# Side-chain swaps in a minibinder against a sensor histidine kinase

The target was a sensor histidine kinase from unclassified Sorangiineae.

Target sequence: MTEQMATTTETAAGPGRLEAIPLRRALTDLRELLASSLEALADQAARLDIEFRIHTTDEVPPAARIDPEKIAWAIATLAGNALRYTRPGTRLMPGGSIHVYLDYAPGTGEVILSVQDDGPGIPEDKVPWLFQRATGKTHAAGLGLKLIHDVVTAHGGSIDVDSRTEGFEHGTSITLRIPAR

Starting binder sequence: MRYRLDFDDFSWTKEELEDAISFLLEQYEFFKKFFSSSSSDDDDDSDFYLNFFLDAAADLFDYLISLYLEFL

Modelled complex:
């Protein structure tokens, strides 16, 4: 008895199915990439009296083989979203904060990139809906995250969201884990 | 709450693709303002980073369009 259903699933690469985004990988200095690509957003944060800081660890290798343009785009998109939600400063109150972290996990060989803000957070009941479908115009805040997910997945990586809407530690942290090789 | 983004449904809907293309266009204008308004009178690097971001957005636009064409 021979197999008869072999190839229909390949031709089912039909409408809207996930396809890997083509990557232009290059050996990339991630410290330099973050500093350069986020400079304009850091300047805007300063004008709004919003703290903006980039943190790196000694674990980060000198280079990672990634698509620098698409990863810079992804991080800039996350940082731009953080600016959108973080409270600007006034005469009466200091503004919020945005922290970008660059780390490396030797156990998995992954670069760890995260963007953390102290904005209002994402309501817990809205987190799943962000990433299933867009139902409004461009407010589908998940459309950016879905596209970033496609970029990160094409690298063989993953993306996590940690968000809190209550207490003094409210805010959103989005973490990309990307193989360095 | 901590949440791993893991789409069991790996497909984009036609409406999502239309909205994502619009998102890229709006984001284009947003970042263009920031990169264009940076101090760049004697710094060629600001044009490089604007083009750097625009090249990524162009590739992402082509990706979304390729998915959208499968609906036509």
């Amino acid at each position: 008895m021979t197999e008869q259903m072999a190839t229909t699933t390949e031709t089912a690469a039909g409408p809207g199915r996930l396809e890997a985004i083509p990557l232009r990988r290059a050996l990339t200095d991630l410290r330099e990439l973050l500093a350069s690509s986020l400079e304009a957003l850091a300047d805007q944060a300063a004008r709004l009296d919003i703290e903006f800081r980039i943190h790196t660890t000694d674990e980060v290798p000198p280079a990672a083989r990634i698509d620098p343009e698409k990863i810079a785009w992804a991080i800039a998109t996350l940082a731009g979203n953080a600016l959108r939600y973080t409270r600007p400063g006034t005469r009466l109150m200091p503004g919020g904060s945005i922290h970008v972290y660059l780390d490396y996990a030797p156990g998995t060989g992954e670069v760890i990139l995260s963007v953390q803000d102290d904005g209002p957070g994402i309501p817990e009941d809205k987190v799943p809906w962000l990433f299933q479908r867009a139902t409004g115009k461009t407010h589908a805040a998940g459309l950016g995250l879905k596209l970033i997910h496609d970029v990160v997945t094409a690298h063989g990586g993953s993306i996590d969201v940690d968000s809190r809407t209550e207490g003094f530690e409210h805010g959103t942290s989005i973490t990309l884990r990307i193989p360095a090789r | 709450m901590r949440y791993r983004l893991d789409f069991d449904d790996f497909s984009w809907t036609k409406e999502e693709l239309e909205d994502a293309i619009s998102f890229l266009l709006e984001q284009y204008e947003f970042f263009k303002k920031f990169f264009s308004s940076s101090s760049s009178d004697d710094d060629d690097d600001s044009d490089f980073y604007l083009n750097f971001f625009l090249d990524a957005a162009a590739d992402l636009f082509d990706y979304l369009i390729s998915l959208y064409l499968e609906f036509l």

All structures were computed models, and all binding outcomes were predicted from them rather than measured.

## The N-terminal loop and the central helical face

The R2M/F7Y design left predicted affinity about the same. In the binder's N-terminal loop, Arg2 had rested against target Asp162, whereas Met2 only grazed it and Val161. Binder Phe7 had touched target Phe131, Lys146 and His149, and the more polar tyrosine retained just His149. The starting binder remained the parent sequence, the base for further swaps.

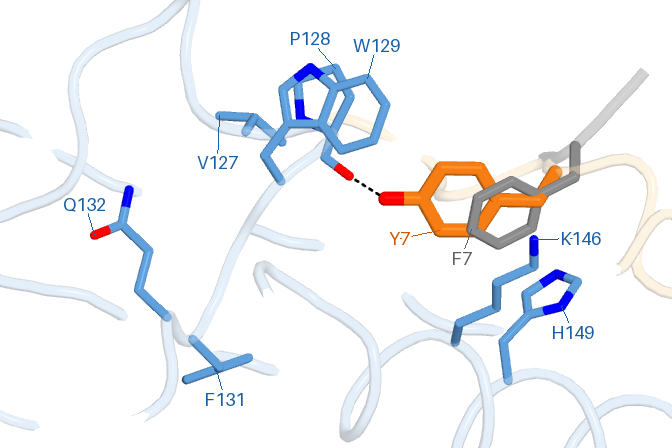
F7Y near target Phe131, Lys146 and His149, with the old side chain in gray, the new one in orange and target residues in blue. In every panel, a dashed line is a polar contact in that particular model; a bond that most other predictions lack is treated as absent in the text.

Q27I/D59Q/Y63M was predicted to weaken binding greatly and was discarded. On the binder's first helix, Gln27 had hydrogen-bonded to target Trp73 and Thr77. On its second, Asp59 had formed salt bridges with target Arg24 and Lys70, while binder Tyr63 had hydrogen-bonded to target Asp150 and the Glu19 backbone. The swaps removed the amide, charge and hydroxyl behind these bonds, a plausible cause of the decline. However, the design could not be placed reliably on the target, and no single swap could be blamed.

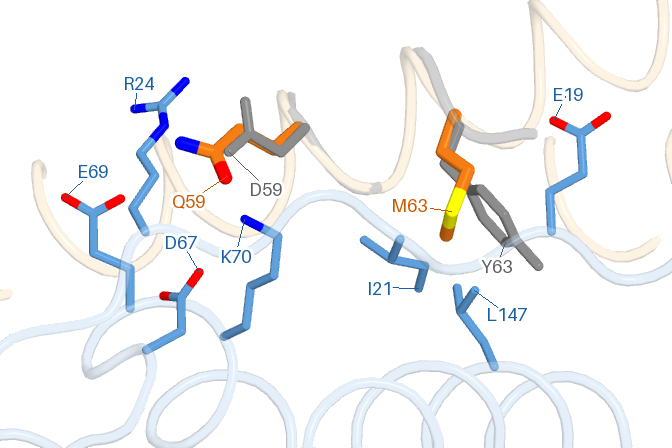
Y63M and D59Q laid onto the parent's pose, near target Glu19, Ile21, Arg24, Lys70 and Leu147.

With S11R, predicted affinity rose, and this design became the parent sequence. Binder loop residue 11 hydrogen-bonded to target Lys146 through its backbone both before and after the swap. Elsewhere, binder Tyr3 left target Phe131, and binder Tyr63 lost its bond to the target Glu19 backbone. These contacts did not explain the gain.

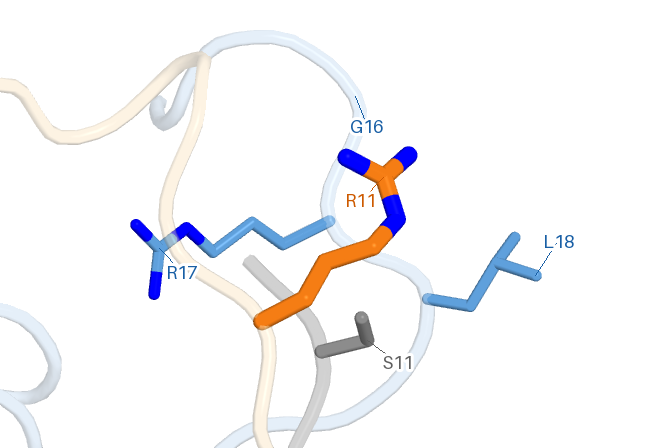
S11R with target Gly16, Arg17 and Leu18.

F7E/S39P/F52M outperformed the parent sequence in silico and replaced it. Binder Glu7 hydrogen-bonded to target His149, where phenylalanine had only leaned against it. Position 39, between the binder's helices, made no lasting target contact as serine or proline. On the second helix, Phe52 had reached target Leu33, Pro68, Glu69 and Ala72, while the slimmer Met52 kept only Glu69. Binder Phe10 also settled against target Leu145 and Ile159. Pairing a carboxylate with histidine may have helped, as may the added hydrophobic contact, but no swap was tested alone.

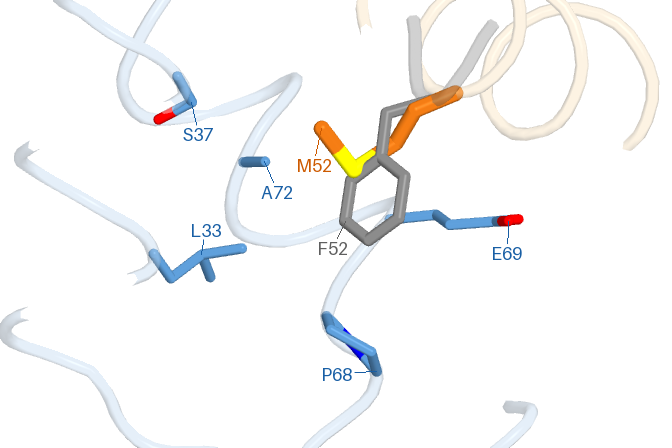
F52M beside target Leu33, Ser37, Pro68, Glu69 and Ala72.

## Aromatic contacts and the charges around them

W12Y was expected to hurt binding and was not kept. Binder Trp12, just before the first helix, had lain against target Lys146 and Leu147 and hydrogen-bonded to Asp150. Tyrosine preserved that bond, touched target Leu143 and added bonds to the Lys146 and Leu147 backbone. Yet both it and binder Leu24 lost their packing against target Leu147, and binder Glu7 lost its bond to target His149. The broader indole ring may have offered more than the extra hydrogen bonds did.

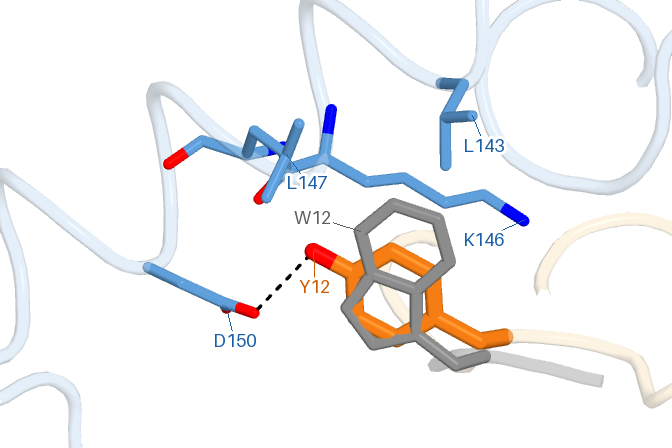
W12Y among target Leu143, Lys146, Leu147 and Asp150.

Predicted affinity fell sharply with Y3D/D19G/D59L, so the parent sequence stood. Binder Tyr3 had covered target Val127, a hydrophobic partner ill suited to aspartate, and Asp3 merely brushed target Asp160. On the binder's first helix, Gly19 gave up a salt bridge to target Arg133 and a bond to the Thr138 backbone. Binder Leu59 could not form the salt bridges to target Arg24 and Lys70, and the whole binder shifted. Lost charge pairing probably contributed, although glycine's tendency to loosen helices could also have mattered.

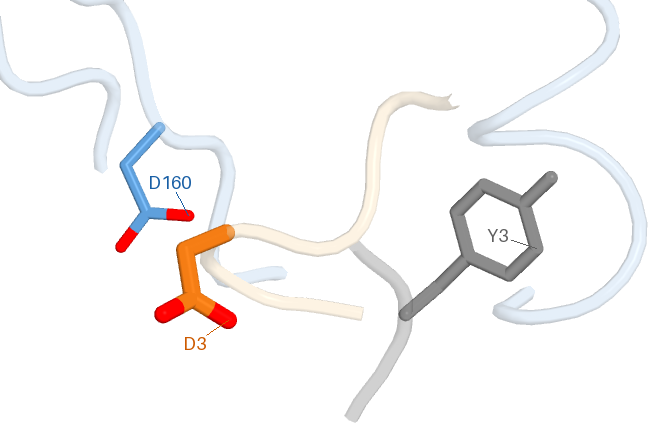
Y3D near target Asp160, with the parent binder laid onto the new pose.

F53I underperformed in silico and was set aside. From the binder's second helix, Phe53 had spanned target Ser37, Ala72, Trp73 and Ala76. The shorter, branched isoleucine reached only Ala72 and Trp73, and binder Phe23 also lost touch with target Trp73. In this parent sequence, the flat ring appeared to cover the largely nonpolar patch better.

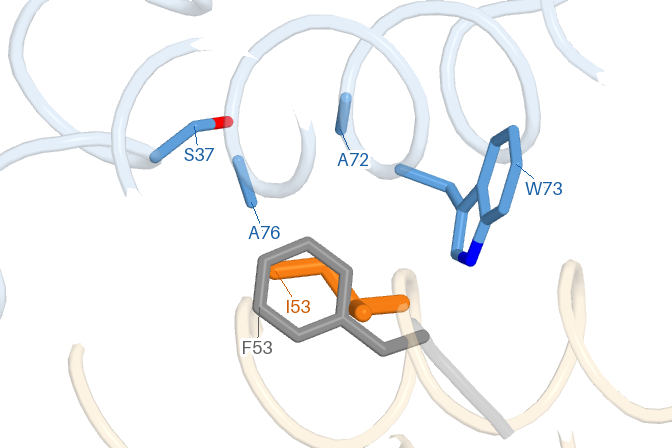
F53I facing target Ser37, Ala72, Trp73 and Ala76.

The R11G swap was predicted to diminish binding, and the binder kept Arg11. The backbone bond to target Lys146 survived, but binder Glu7 let go of target His149, and binder Phe10 came away from target Leu145 and Ile159. Since arginine had fared better than both serine and glycine, it may have influenced the loop's shape or offset the binder's strong negative charge. Its direct contacts established neither explanation.

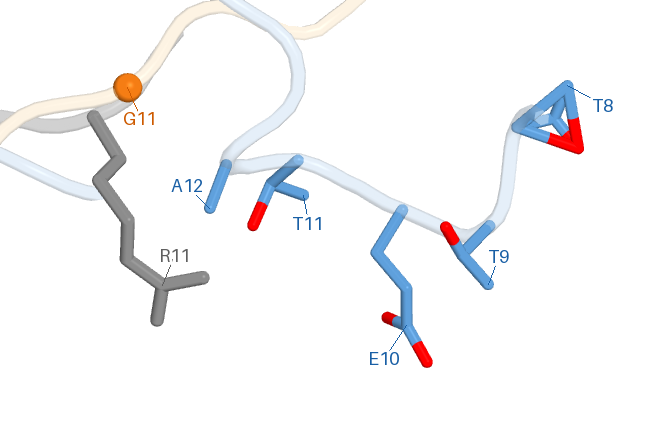
R11G with the target stretch from Thr8 to Ala12.

## The helix ends and the interface rim

F34V/S46L was predicted to strengthen binding and became the parent sequence. Near the end of the binder's first helix, Phe34 had touched target Ala40, Leu41 and Gln44. Valine kept the nonpolar partners and dropped Gln44. Binder position 46 had no persistent target contact before or after, while binder Glu16 gained a hydrogen bond to target Thr138. A compact side chain may have suited the Ala40 patch, or leucine may have steadied the binder's second helix, but the design did not separate these possibilities.

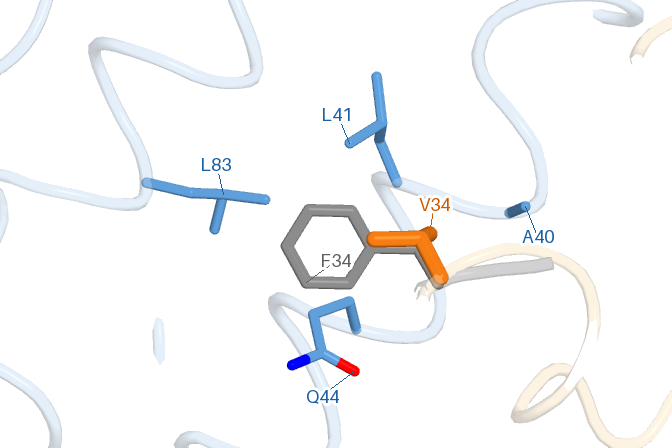
F34V near target Ala40, Leu41, Gln44 and Leu83.

E70L made no appreciable difference to predicted binding and was not carried forward. Near the binder's C terminus, Glu70 had only skimmed target Glu19, and leucine sat against it more fully. Removing an acid near another acid seemed to matter little at so marginal a contact.

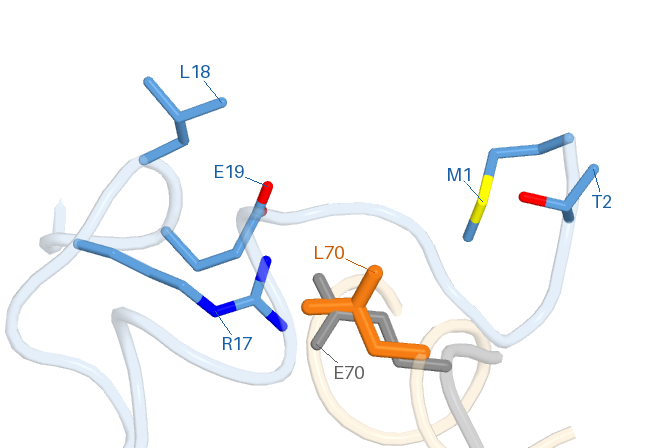
E70L with target Arg17, Leu18 and Glu19.

For D9E/D55N, predicted affinity held roughly level, leaving the parent sequence in place. Binder loop residue 9 stayed in faint contact with target Phe131 and Lys146. On the binder's second helix, Asp55 had sat close to the similarly charged target Glu69, and asparagine turned that pairing into a hydrogen bond. Any benefit may have been offset as binder Glu16 lost its contact with target Arg133 and its bond to Thr138.

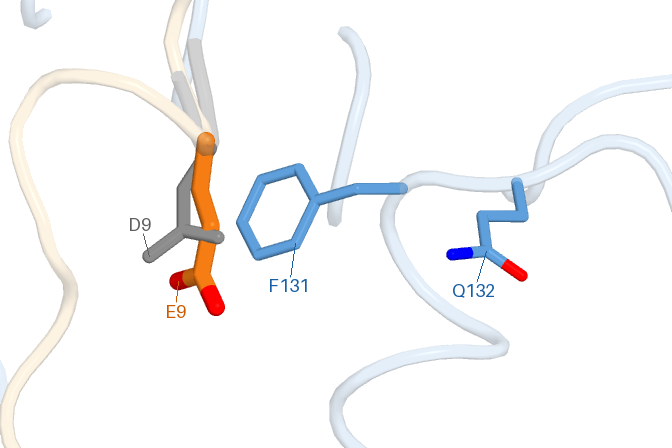
D9E beside target Phe131 and Gln132.

F71N was expected to hurt binding severely and was rejected. Phe71, at the end of the binder's second helix, had made no consistent target contact in the parent sequence, and the asparagine design yielded no trustworthy bound arrangement. Interface contacts therefore offered no explanation. The ring may have supported the binder's own fold in a way that a small, polar, poor helix former could not.

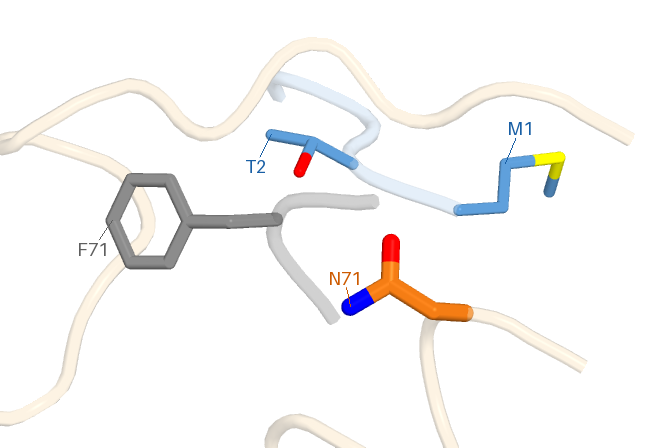
F71N laid onto the parent's pose, with target Met1 and Thr2.

D9E/S66A performed about as well as the parent sequence in silico and was not adopted. Binder Glu9 only grazed target Lys146, and Ala66 on the binder's second helix lost serine's slight contact with target Glu19. Both designs containing D9E had been neutral, suggesting that the length of this loosely engaged acid mattered little.

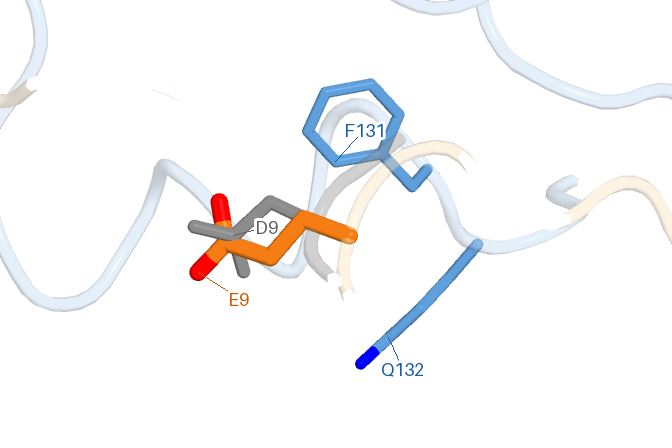
D9E with target Phe131 and Gln132.

## The patches around target Trp73 and Leu147

F53I, now made in the parent sequence carrying F34V/S46L, left predicted binding essentially unchanged. Isoleucine again held target Ala72 and Trp73 while losing Ser37 and Ala76. This time binder Ser38 met target Ala40 and binder Met52 met target Pro68, which may have compensated. The swap's cost thus seemed to depend on the surrounding sequence, and the binder kept Phe53.

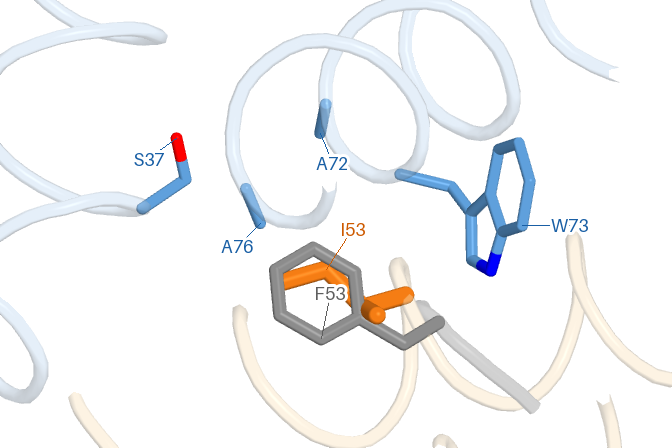
F53I among target Ser37, Ala72, Trp73 and Ala76.

W12Y/D45K was expected neither to help nor to hurt, and the parent sequence was retained. Binder Tyr12 kept the bond to target Asp150 but again traded packing against Leu147 for backbone hydrogen bonding. Early in the binder's second helix, Asp45 had lacked a steady partner, whereas Lys45 touched target Ser36 and formed a salt bridge with Glu39. That bridge may have balanced a cost from tyrosine, though W12Y had been tested alone only in an earlier parent.

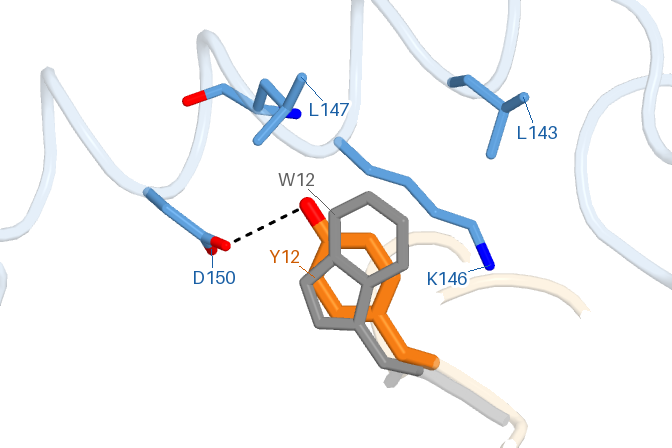
W12Y beside target Leu143, Lys146, Leu147 and Asp150.

## The whole interface

The best design carried F7E/S11R/F34V/S39P/S46L/F52M. It was predicted to bind far better than the starting binder, and its interface was modeled with confidence.

Final binder sequence: MRYRLDEDDFRWTKEELEDAISFLLEQYEFFKKVFSSSPSDDDDDLDFYLNMFLDAAADLFDYLISLYLEFL

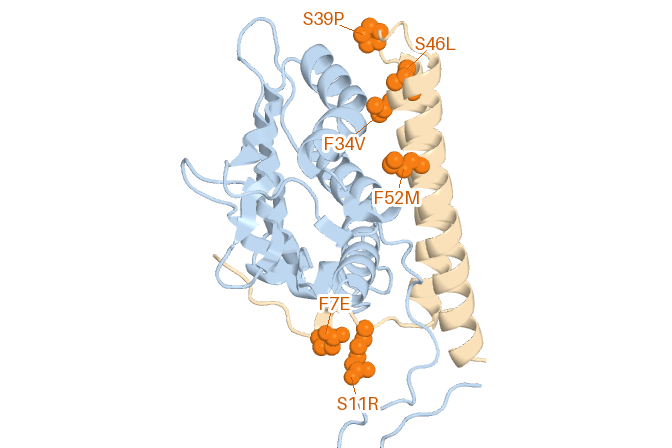
The final complex, with the target in pale blue, the binder in pale orange and side chains that differ from the start as orange spheres.

The predictions favored a binder that covered target Trp73 and Leu147 with large hydrophobic side chains, here Trp12, Phe23, Leu24, Phe53, Leu60 and Leu64. Around them, binder acids met target bases: Glu16 with Lys146, Asp19 with Arg133, and Asp59 with Arg24 and Lys70. Binder Trp12 and Tyr63 supplied hydrogen bonds to target Asp150, and binder Gln27 bonded to target Thr77.

Among binder positions, single swaps supported arginine at 11, tryptophan at 12, phenylalanine at 71 and, less consistently, phenylalanine at 53. Glutamate at 7 and smaller hydrophobic residues at 34 and 52 were favored only as parts of combined swaps, and extra contacts at the rim brought no net predicted gain. The predictions argued against stripping several polar partners at once, placing glycine at 11, or assuming that a hydrophobic residue with no target contact was dispensable.